The target is a colicin D domain-containing protein from Mycobacterium persicum: MERKYYHAKDFGVTDSRGRAGFDAFDRAVKQVVNDPATMHIQGTYRGQPAIIDYNPKSGLCVIQTPDGRFISGWRLNYEQAAYVLNEGKLGGD

The starting binder is a nanobody, numbered sequentially along its chain: EVQLVESGGGLVQAGESLRLSCAASGSIASAKLVGWYRQPPGKQREGVAAIARRNVEIYAESVKGRFAISKANAKNTVYLQMNSLRPEDTAVYYCKVDRGNVTYWGQGTQVTVSS

Folding the sequences together gives this model.
């Protein structure tokens, strides 16, 4: 969570960087992953196997390793959402 | 070989509505994505709305709540309902059909929104 905290505002977390903020970000990420509307796509992130959790209502995305560990997350733009939905792929840093 | 023909563009006043149509010469039922892009004056082409796999709809943030995409597979036609139009919606609107290995674009239809 700490390394990716610059994405926290996309999830509605506005707390200053710190334990309270990291805990809020972790809860918001889990809320997206557990939302019944969220799609769980077996795909790739930056060419590596990943689970891409995409909520089509909010546009929020969470990326996990195949064994369920958090990698990153943010609100996808139009092109990223299209790529995830059609190809199961994300990333290209 | 799919040809796409857009229609329904025109000149309207802010707050009015337009409905764009895109008639395809071939099936769109198997397309991975069908949708609309626009090119505002002096700017790059940008995505507006699309229907992706599992019929999931995607919208640019600037048009959410105002525009609605739909398709009629039996008619090979994609539609864009544009409500509450603003001057910043002025652009050439292009239809797109993406079959994965090939992308088809229409010629575009001009939409001009005056204040």
């Amino acid at each position: 969570m700490e390394r990716k905290y610059y994405h926290a505002k996309d999830f509605g977390v506005t707390d200053s960087r710190g334990r309270a903020g990291f805990d809020a970000f972790d809860r918001a990420v889990k809320q997206v992953v557990n939302d019944p509307a969220t799609m769980h796509i077996q795909g790739t992130y930056r060419g590596q196997p990943a689970i891409i959790d995409y909520n089509p209502k909010s546009g929020l995305c969470v990326i996990q390793t195949p064994d369920g560990r958090f990698i990153s997350g943010w609100r996808l733009n139009y092109e990223q959402a299209a790529y995830v939905l059609n190809e199961g792929k994300l990333g290209g840093d | 070989e799919v040809q796409l023909v857009e229609s329904g563009g025109g000149l309207v006043q802010a707050g009015e509505s337009l409905r764009l149509s895109c008639a395809a010469s071939g099936s769109i039922a198997s397309a991975k994505l069908v949708g609309w892009y626009r090119q505002p004056p002096g700017k790059q082409r940008e995505g507006v709305a699309a229907i992706a796999r599992r019929n999931v709809e995607i919208y640019a943030e600037s048009v959410k709540g105002r525009f609605a995409i739909s398709k009629a597979n039996a008619k090979n036609t994609v539609y864009l309902q544009m409500n509450s139009l603003r001057p910043e919606d002025t652009a050439v609107y292009y239809c797109k059909v993406d079959r994965g290995n090939v992308t088809y674009w229409g010629q575009g239809t001009q939409v001009t929104v005056s204040s």

All the structures and binding outcomes that follow are computed predictions, not measurements.

## Design 1: Tyr59His

Would a nanobody carrying Tyr59His outcompete the starting design for the target? Plausibly not; the two are predicted to be evenly matched.

The edit trades a phenol ring in CDR2 for a smaller imidazole. Neither version can be placed reliably on the target, so there are no contacts to compare. We keep the starting design.

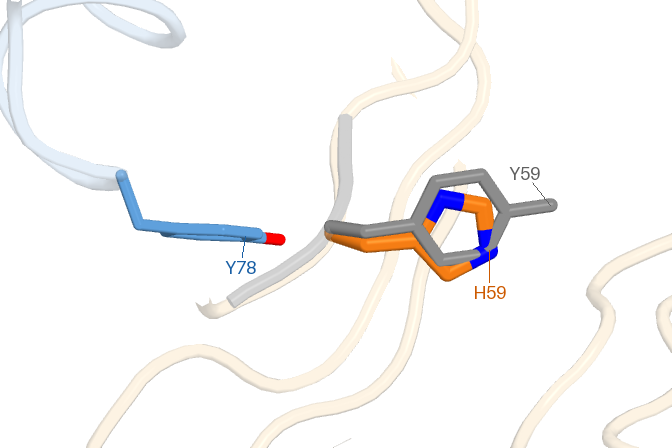
Tyr59His beside target Tyr78, with the old side chain in gray, the new one in orange and the target in blue. These views use one predicted model apiece and draw its polar contacts as dashes; the text follows the consensus of the predictions, so the two can differ.

## Design 2: Leu33Glu

Does Leu33Glu leave predicted binding intact? Yes, and it improves it.

The nanobody now settles into a defined position, with Glu33 in CDR1 hydrogen bonding to Asn86 on a target helix. A carboxylate can accept a hydrogen bond from an asparagine amide, which leucine's side chain cannot, and this probably helps anchor the loop. We carry Glu33 forward.

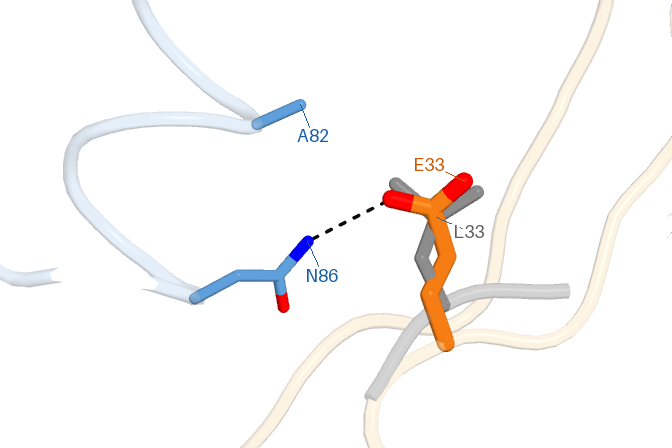
Leu33Glu with target Ala82 and Asn86.

## Design 3: Ile58Thr + Tyr59Phe

Is binding increased, decreased or unchanged by Ile58Thr + Tyr59Phe? It is predicted to be greatly decreased.

In the best design so far, CDR2's Ile58 rests against target Tyr78 and Ala82, while its neighbour Tyr59 only grazes that same tyrosine. After the edits, the complex has no reliable arrangement. A smaller, polar threonine may suit this nonpolar patch poorly, but we cannot separate that from the loss of the hydroxyl at 59. Neither edit stays.

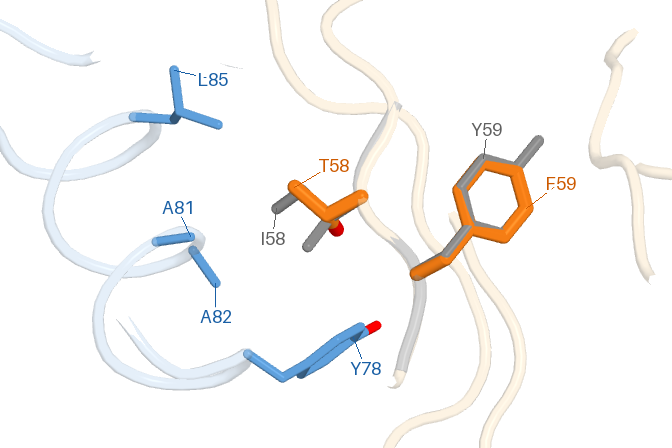
Ile58Thr + Tyr59Phe laid onto the earlier design's pose, with target Tyr78, Ala81, Ala82 and Leu85.

## Design 4: Arg53Asn + Arg54Leu

What is your verdict on Arg53Asn + Arg54Leu: tighter, looser or the same? Looser, according to the prediction.

In CDR2, Arg53 lies against target Asn86 and hydrogen bonds to its backbone. Asn53 loses that packing and bonds to the backbone of target Leu85 instead, though the bond from its own backbone to Asn86 survives. Next door, Leu54 only brushes target Met39, where Arg54 makes fuller contact. The shorter side chains seem to cover less surface, and either could be responsible. Both arginines remain.

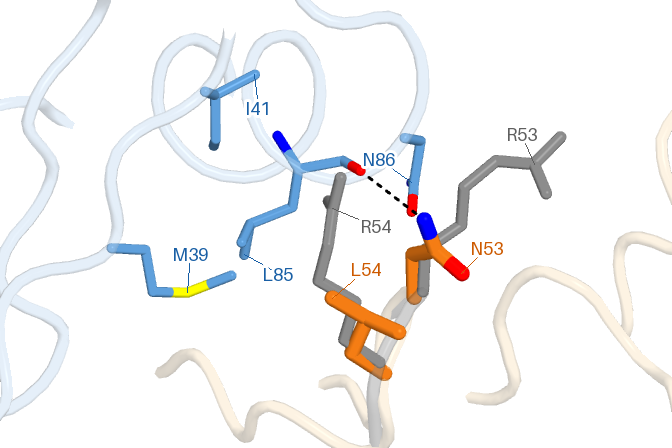
Arg53Asn + Arg54Leu with target Met39, Ile41, Leu85 and Asn86.

## Design 5: Lys32Asn

Would Lys32Asn be preferred over the best design so far? No, the version with lysine is expected to bind better.

Lys32 in CDR1 lies along target Asn86 and forms a salt bridge with target Glu87. Asparagine, shorter and neutral, loses the bridge and scarcely reaches Asn86. The missing length and charge are the likely cost, so lysine stays.

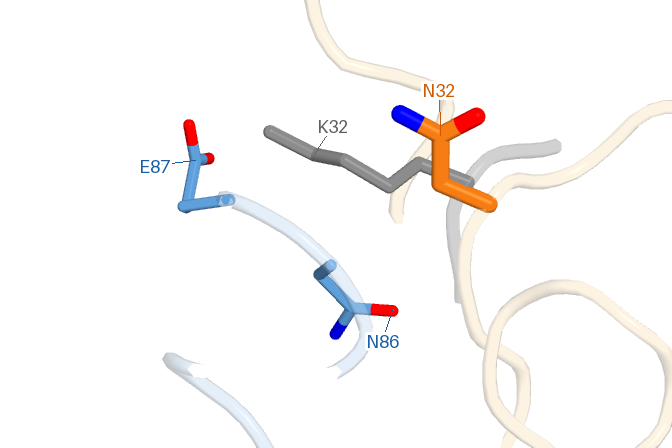
Lys32Asn with target Asn86 and Glu87.

## Design 6: Ala52Phe

Can you tell whether Ala52Phe improves or worsens binding? It improves predicted binding.

Ala52 in CDR2 reaches only target Leu85, whereas the phenyl ring spreads across Ala82, Leu85 and Asn86 on the target helix. The binder's framework Tyr37 also comes against target Tyr78. There is a price, since binder Arg53 gives up its hydrogen bonds and packing with Asn86, but the broader nonpolar contact apparently outweighs it. Phe52 joins Glu33 in the best design so far.

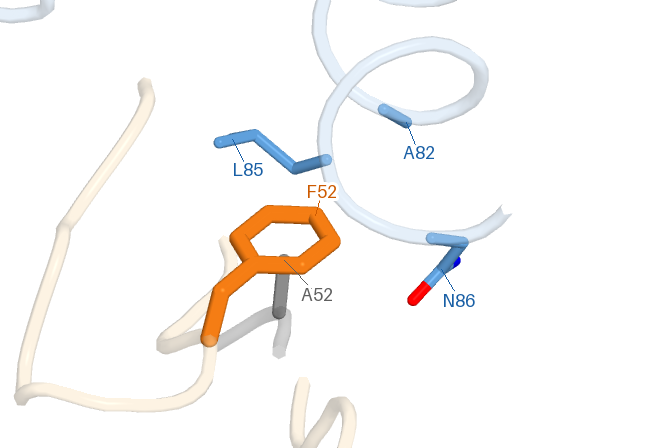
Ala52Phe with target Ala82, Leu85 and Asn86.

## Design 7: Arg53Lys

Would the Arg53Lys variant outcompete the best design so far? Probably not; their predicted binding is about equal.

With Phe52 in place, binder residue 53 makes no lasting contact with the target as either arginine or lysine. Exchanging one long, positive side chain for another presumably changes little there. We keep arginine.

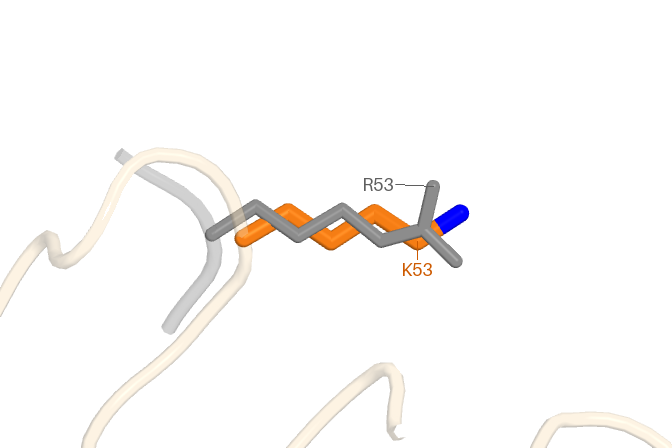
Arg53Lys, with no target residue near enough to be drawn.

## Design 8: Ile58Arg

Does Ile58Arg leave binding intact? No, it is predicted to impair it severely.

The binder's Ile58 now fits against target Tyr78, Ala81 and Ala82. With arginine, the nanobody no longer docks in a dependable way. An aromatic ring and small methyl groups offer little compensation for burying a charge, and the long side chain may also be hard to accommodate. Isoleucine stays.

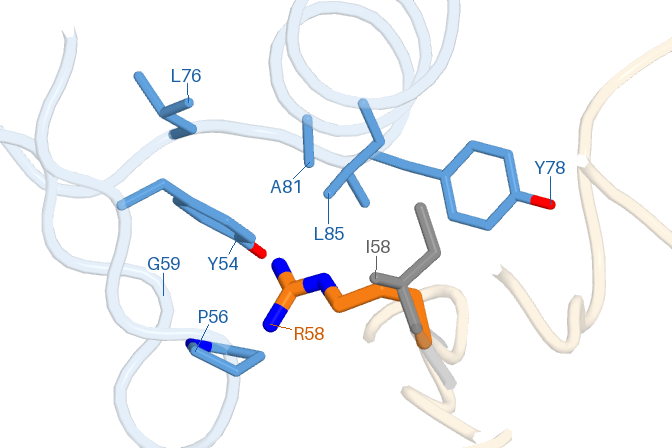
Ile58Arg with target residues including Tyr54, Tyr78, Ala81 and Leu85.

## Design 9: Phe52Tyr + Arg54Ile

Would you class binding after Phe52Tyr + Arg54Ile as increased, decreased or unchanged? Sharply decreased, by the prediction.

Tyr52 still meets target Leu85 and Asn86 and adds a hydrogen bond to the latter, but leaves target Ala82. Ile54 sits more firmly on target Met39 than arginine does, and binder Ile58 gains contact with Leu85. Meanwhile, binder Lys32 loses its salt bridge to target Glu87. The losses may matter more than the gains, though we cannot blame either edit alone. Both are dropped.

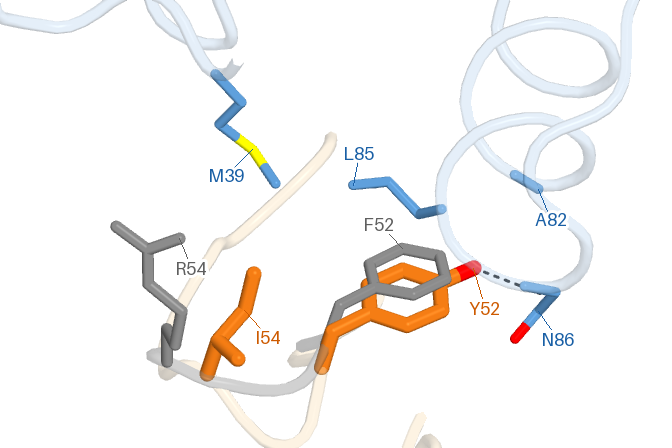
Phe52Tyr + Arg54Ile with target Met39, Ala82, Leu85 and Asn86.

## Design 10: Ser30Asp + Arg54Gly

Tighter, looser or the same with Ser30Asp + Arg54Gly? Computed binding is about the same.

Position 30 in CDR1 has no persistent target contact as serine or aspartate. Glycine at 54 removes only a glancing touch on target Met39. Neither original side chain appears to contribute much in this design, and we adopt neither edit.

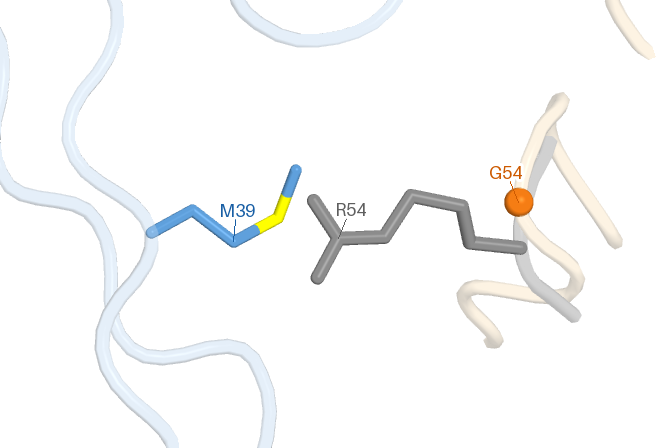
Arg54Gly with target Met39.

## Design 11: Phe52Val + Ile58Val

Would Phe52Val + Ile58Val be preferred for engaging the target? No, the best design so far is predicted to bind far better.

Both CDR2 side chains stay nonpolar but shrink. Val52 keeps target Leu85 and Asn86 but loses Ala82, and Val58 holds only target Tyr78. Elsewhere, binder Tyr37 parts from Tyr78 and binder Val56 from target Pro56. Renewed contacts from binder Arg53 to Asn86, and binder Arg54 to target Met39, do not make up the difference. Nonpolar character without enough bulk seems insufficient, and we discard the pair.

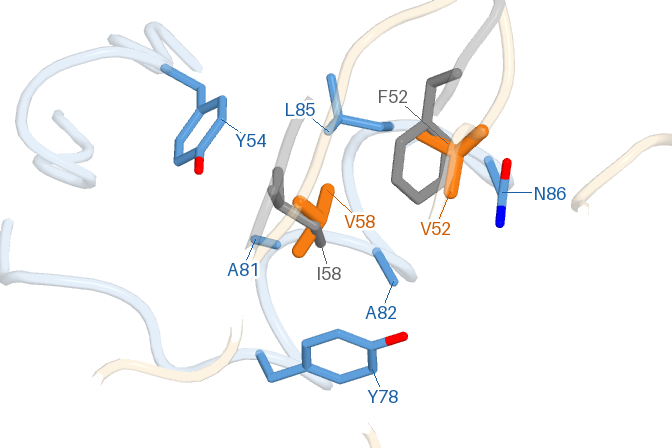
Phe52Val + Ile58Val with target Tyr54, Tyr78, Ala81, Ala82, Leu85 and Asn86.

## Design 12: Asn101Gly

Does Asn101Gly improve or worsen binding? Neither; it looks neutral in the prediction.

This CDR3 position has no stable contact with the target before or after, so removing the amide probably takes nothing from the interface. Asn101 stays.

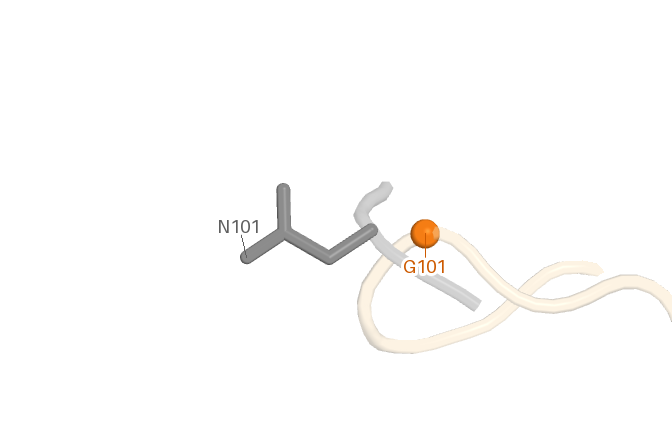
Asn101Gly, with no target residue close enough to show.

## Design 13: Ala50Val

Would the Ala50Val variant outcompete the best design so far? No, it is predicted to lose by a wide margin.

Ala50 in CDR2 just brushes target Tyr78, and with valine no convincing placement emerges. A light contact need not mean spare room: the branched side chain may crowd that tyrosine or disturb neighbouring binder residues. We keep alanine.

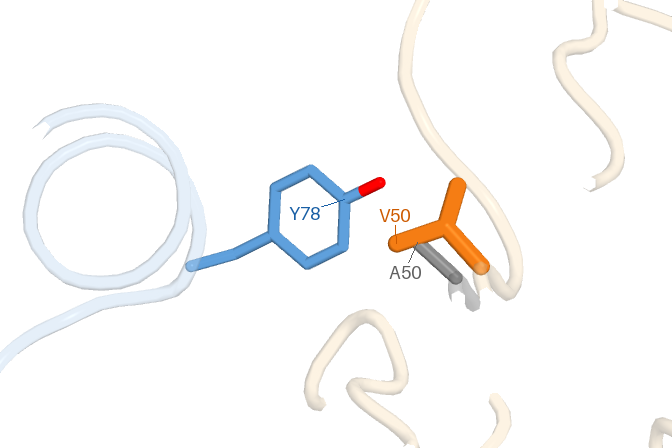
Ala50Val with target Tyr78.

## Design 14: Asp98Ile + Arg99Lys

Does Asp98Ile + Arg99Lys leave binding intact? Yes, and it is predicted to improve it.

In CDR3, residue 98 only skims target Asn86 as either aspartate or isoleucine, and residue 99 has no consistent contact in either form. Binder Lys32 even loses its packing against Asn86. The contacts do not explain the gain, and neither edit can take sole credit. Both go forward with Glu33 and Phe52.

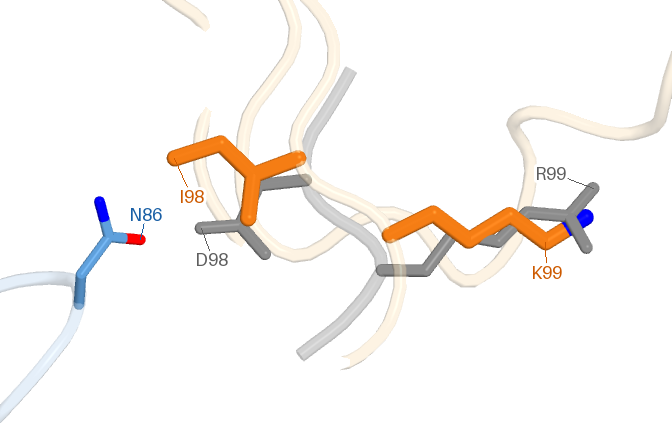
Asp98Ile + Arg99Lys with target Asn86.

## Design 15: Ile58Val

Does Ile58Val on its own leave binding increased, decreased or unchanged? Predicted binding is decreased.

Valine keeps contact with target Tyr78 and Ala81 but no longer reaches Ala82. Because this edit stands alone, we can assign the cost to the removal of a single carbon, which probably leaves the patch incompletely filled. Ile58 remains.

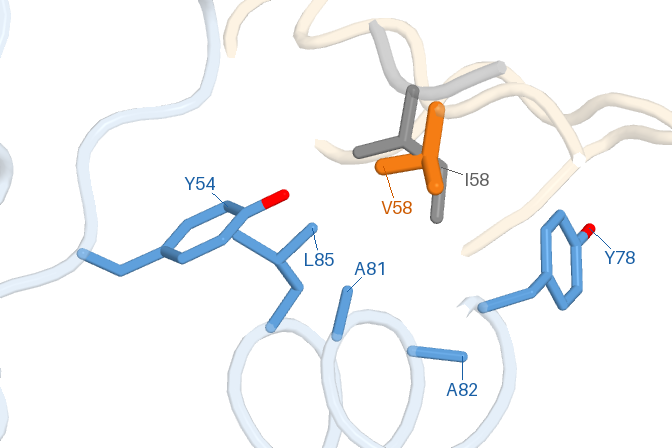
Ile58Val with target Tyr54, Tyr78, Ala81, Ala82 and Leu85.

## Design 16: Phe52Tyr + Ile58Ser

What do you say to Phe52Tyr + Ile58Ser: tighter, looser or the same? Looser, as modelled.

Here Tyr52 covers target Ala82, Leu85 and Asn86, as phenylalanine does. Ser58, however, replaces isoleucine's close fit with faint touches on target Tyr54, Tyr78 and Ala81, while binder Tyr37 gains contact with target Glu79. The contacts cast suspicion on the small, polar serine, but they do not clear the tyrosine. Neither is kept.

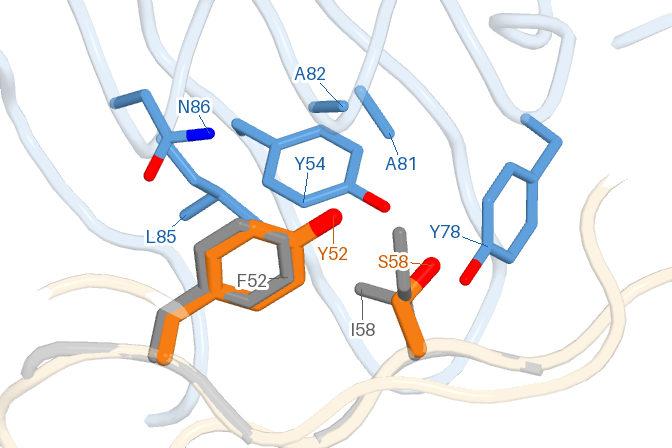
Phe52Tyr + Ile58Ser with target Tyr54, Tyr78, Ala81, Ala82, Leu85 and Asn86.

## Design 17: Phe52Ser

Would Phe52Ser be preferred over the best design so far? No, the version with phenylalanine is expected to bind much better.

Serine retains target Leu85 but gives up Ala82 and Asn86. The binder's Lys32 and the backbone of its Arg53 return to Asn86, and its Arg54 settles on target Met39. These recovered contacts appear to be a poor substitute for a ring lying across the helix. Phe52 stays.

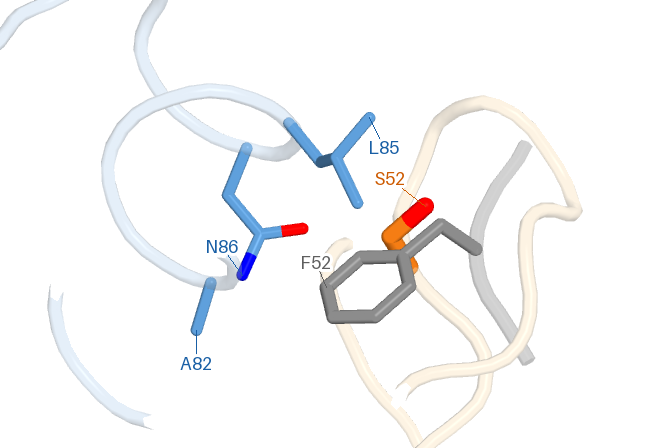
Phe52Ser with target Ala82, Leu85 and Asn86.

## Design 18: Phe52Trp + Ile98His

Can you tell whether Phe52Trp + Ile98His improves or worsens binding? It greatly worsens predicted binding.

Trp52 still spans target Ala82, Leu85 and Asn86, and His98, like isoleucine, only grazes Asn86. The differences lie around them: binder Glu33 loses its hydrogen bond to Asn86, binder Lys32 now bonds to and presses against that residue, and binder Val56 leaves target Met39. The larger indole may shift the fit, although histidine could contribute too. We take neither edit.

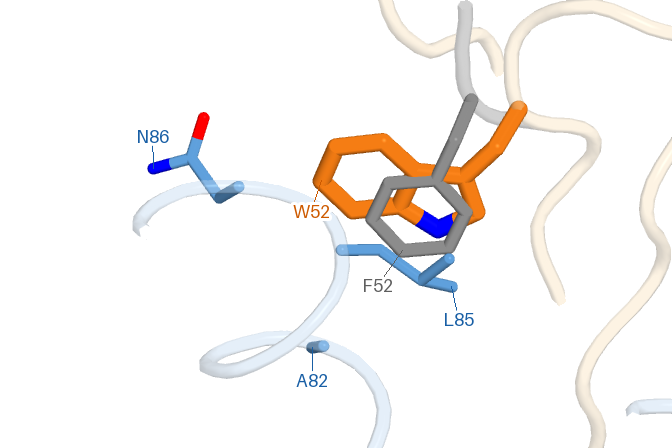
Phe52Trp with target Ala82, Leu85 and Asn86.

## Design 19: Ile58Arg

With Ile98 and Lys99 now in the binder, would Ile58Arg outcompete the best design so far? No, it is again predicted to lose heavily.

Isoleucine's fit against target Tyr78, Ala81 and Ala82 gives way to a complex with no trustworthy arrangement. The same result in both backgrounds suggests a local mismatch between a long, charged side chain and this nonpolar patch. Isoleucine is retained.

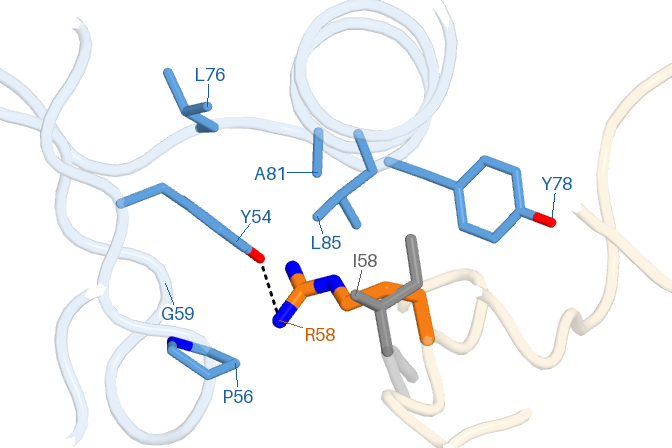
Ile58Arg among target residues including Tyr54, Pro56, Tyr78, Ala81 and Leu85.

## What does this target want from a binder?

The best design overall is design 14, carrying Leu33Glu + Ala52Phe + Asp98Ile + Arg99Lys: EVQLVESGGGLVQAGESLRLSCAASGSIASAKEVGWYRQPPGKQREGVAAIFRRNVEIYAESVKGRFAISKANAKNTVYLQMNSLRPEDTAVYYCKVIKGNVTYWGQGTQVTVSS

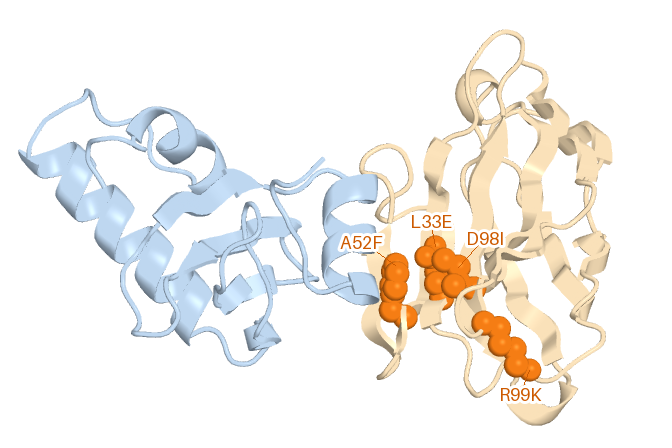
The whole final complex, with the target in pale blue, the binder in pale orange and the side chains that differ from the start as orange spheres.

This design is predicted to bind far better than the start, although confidence in its modelled interface is only moderate. The site centres on the target's helical residues from Tyr78 to Glu87.

The predictions favor well-fitted nonpolar side chains in CDR2: phenylalanine at 52 across target Ala82, Leu85 and Asn86, and isoleucine at 58 against target Tyr78, Ala81 and Ala82. In CDR1 they favor polar partners, with Glu33 hydrogen bonding to target Asn86 and Lys32 pairing with target Glu87. In CDR3 they favor Ile98 with Lys99, for reasons the contacts leave open.

Other binder residues complete the modelled interface, though no edit tests them. Val56 meets target Met39, Pro56 and Leu85. In the framework, Tyr37 rests on target Tyr78 and hydrogen bonds to target Glu79, while the backbone of Ala49 bonds to that same target tyrosine. Once Phe52 is present, the binder tolerates Arg53Lys, Asn101Gly and Ser30Asp + Arg54Gly, without predicted gain.

The predictions argue against shortening Ile58 or replacing it with arginine, cutting Phe52 down to serine, enlarging Ala50 to valine, or giving up the reach and charge of Lys32. Tyrosine, tryptophan and valine at binder position 52 appear only in losing designs, but always beside another edit, so the case against each is less certain.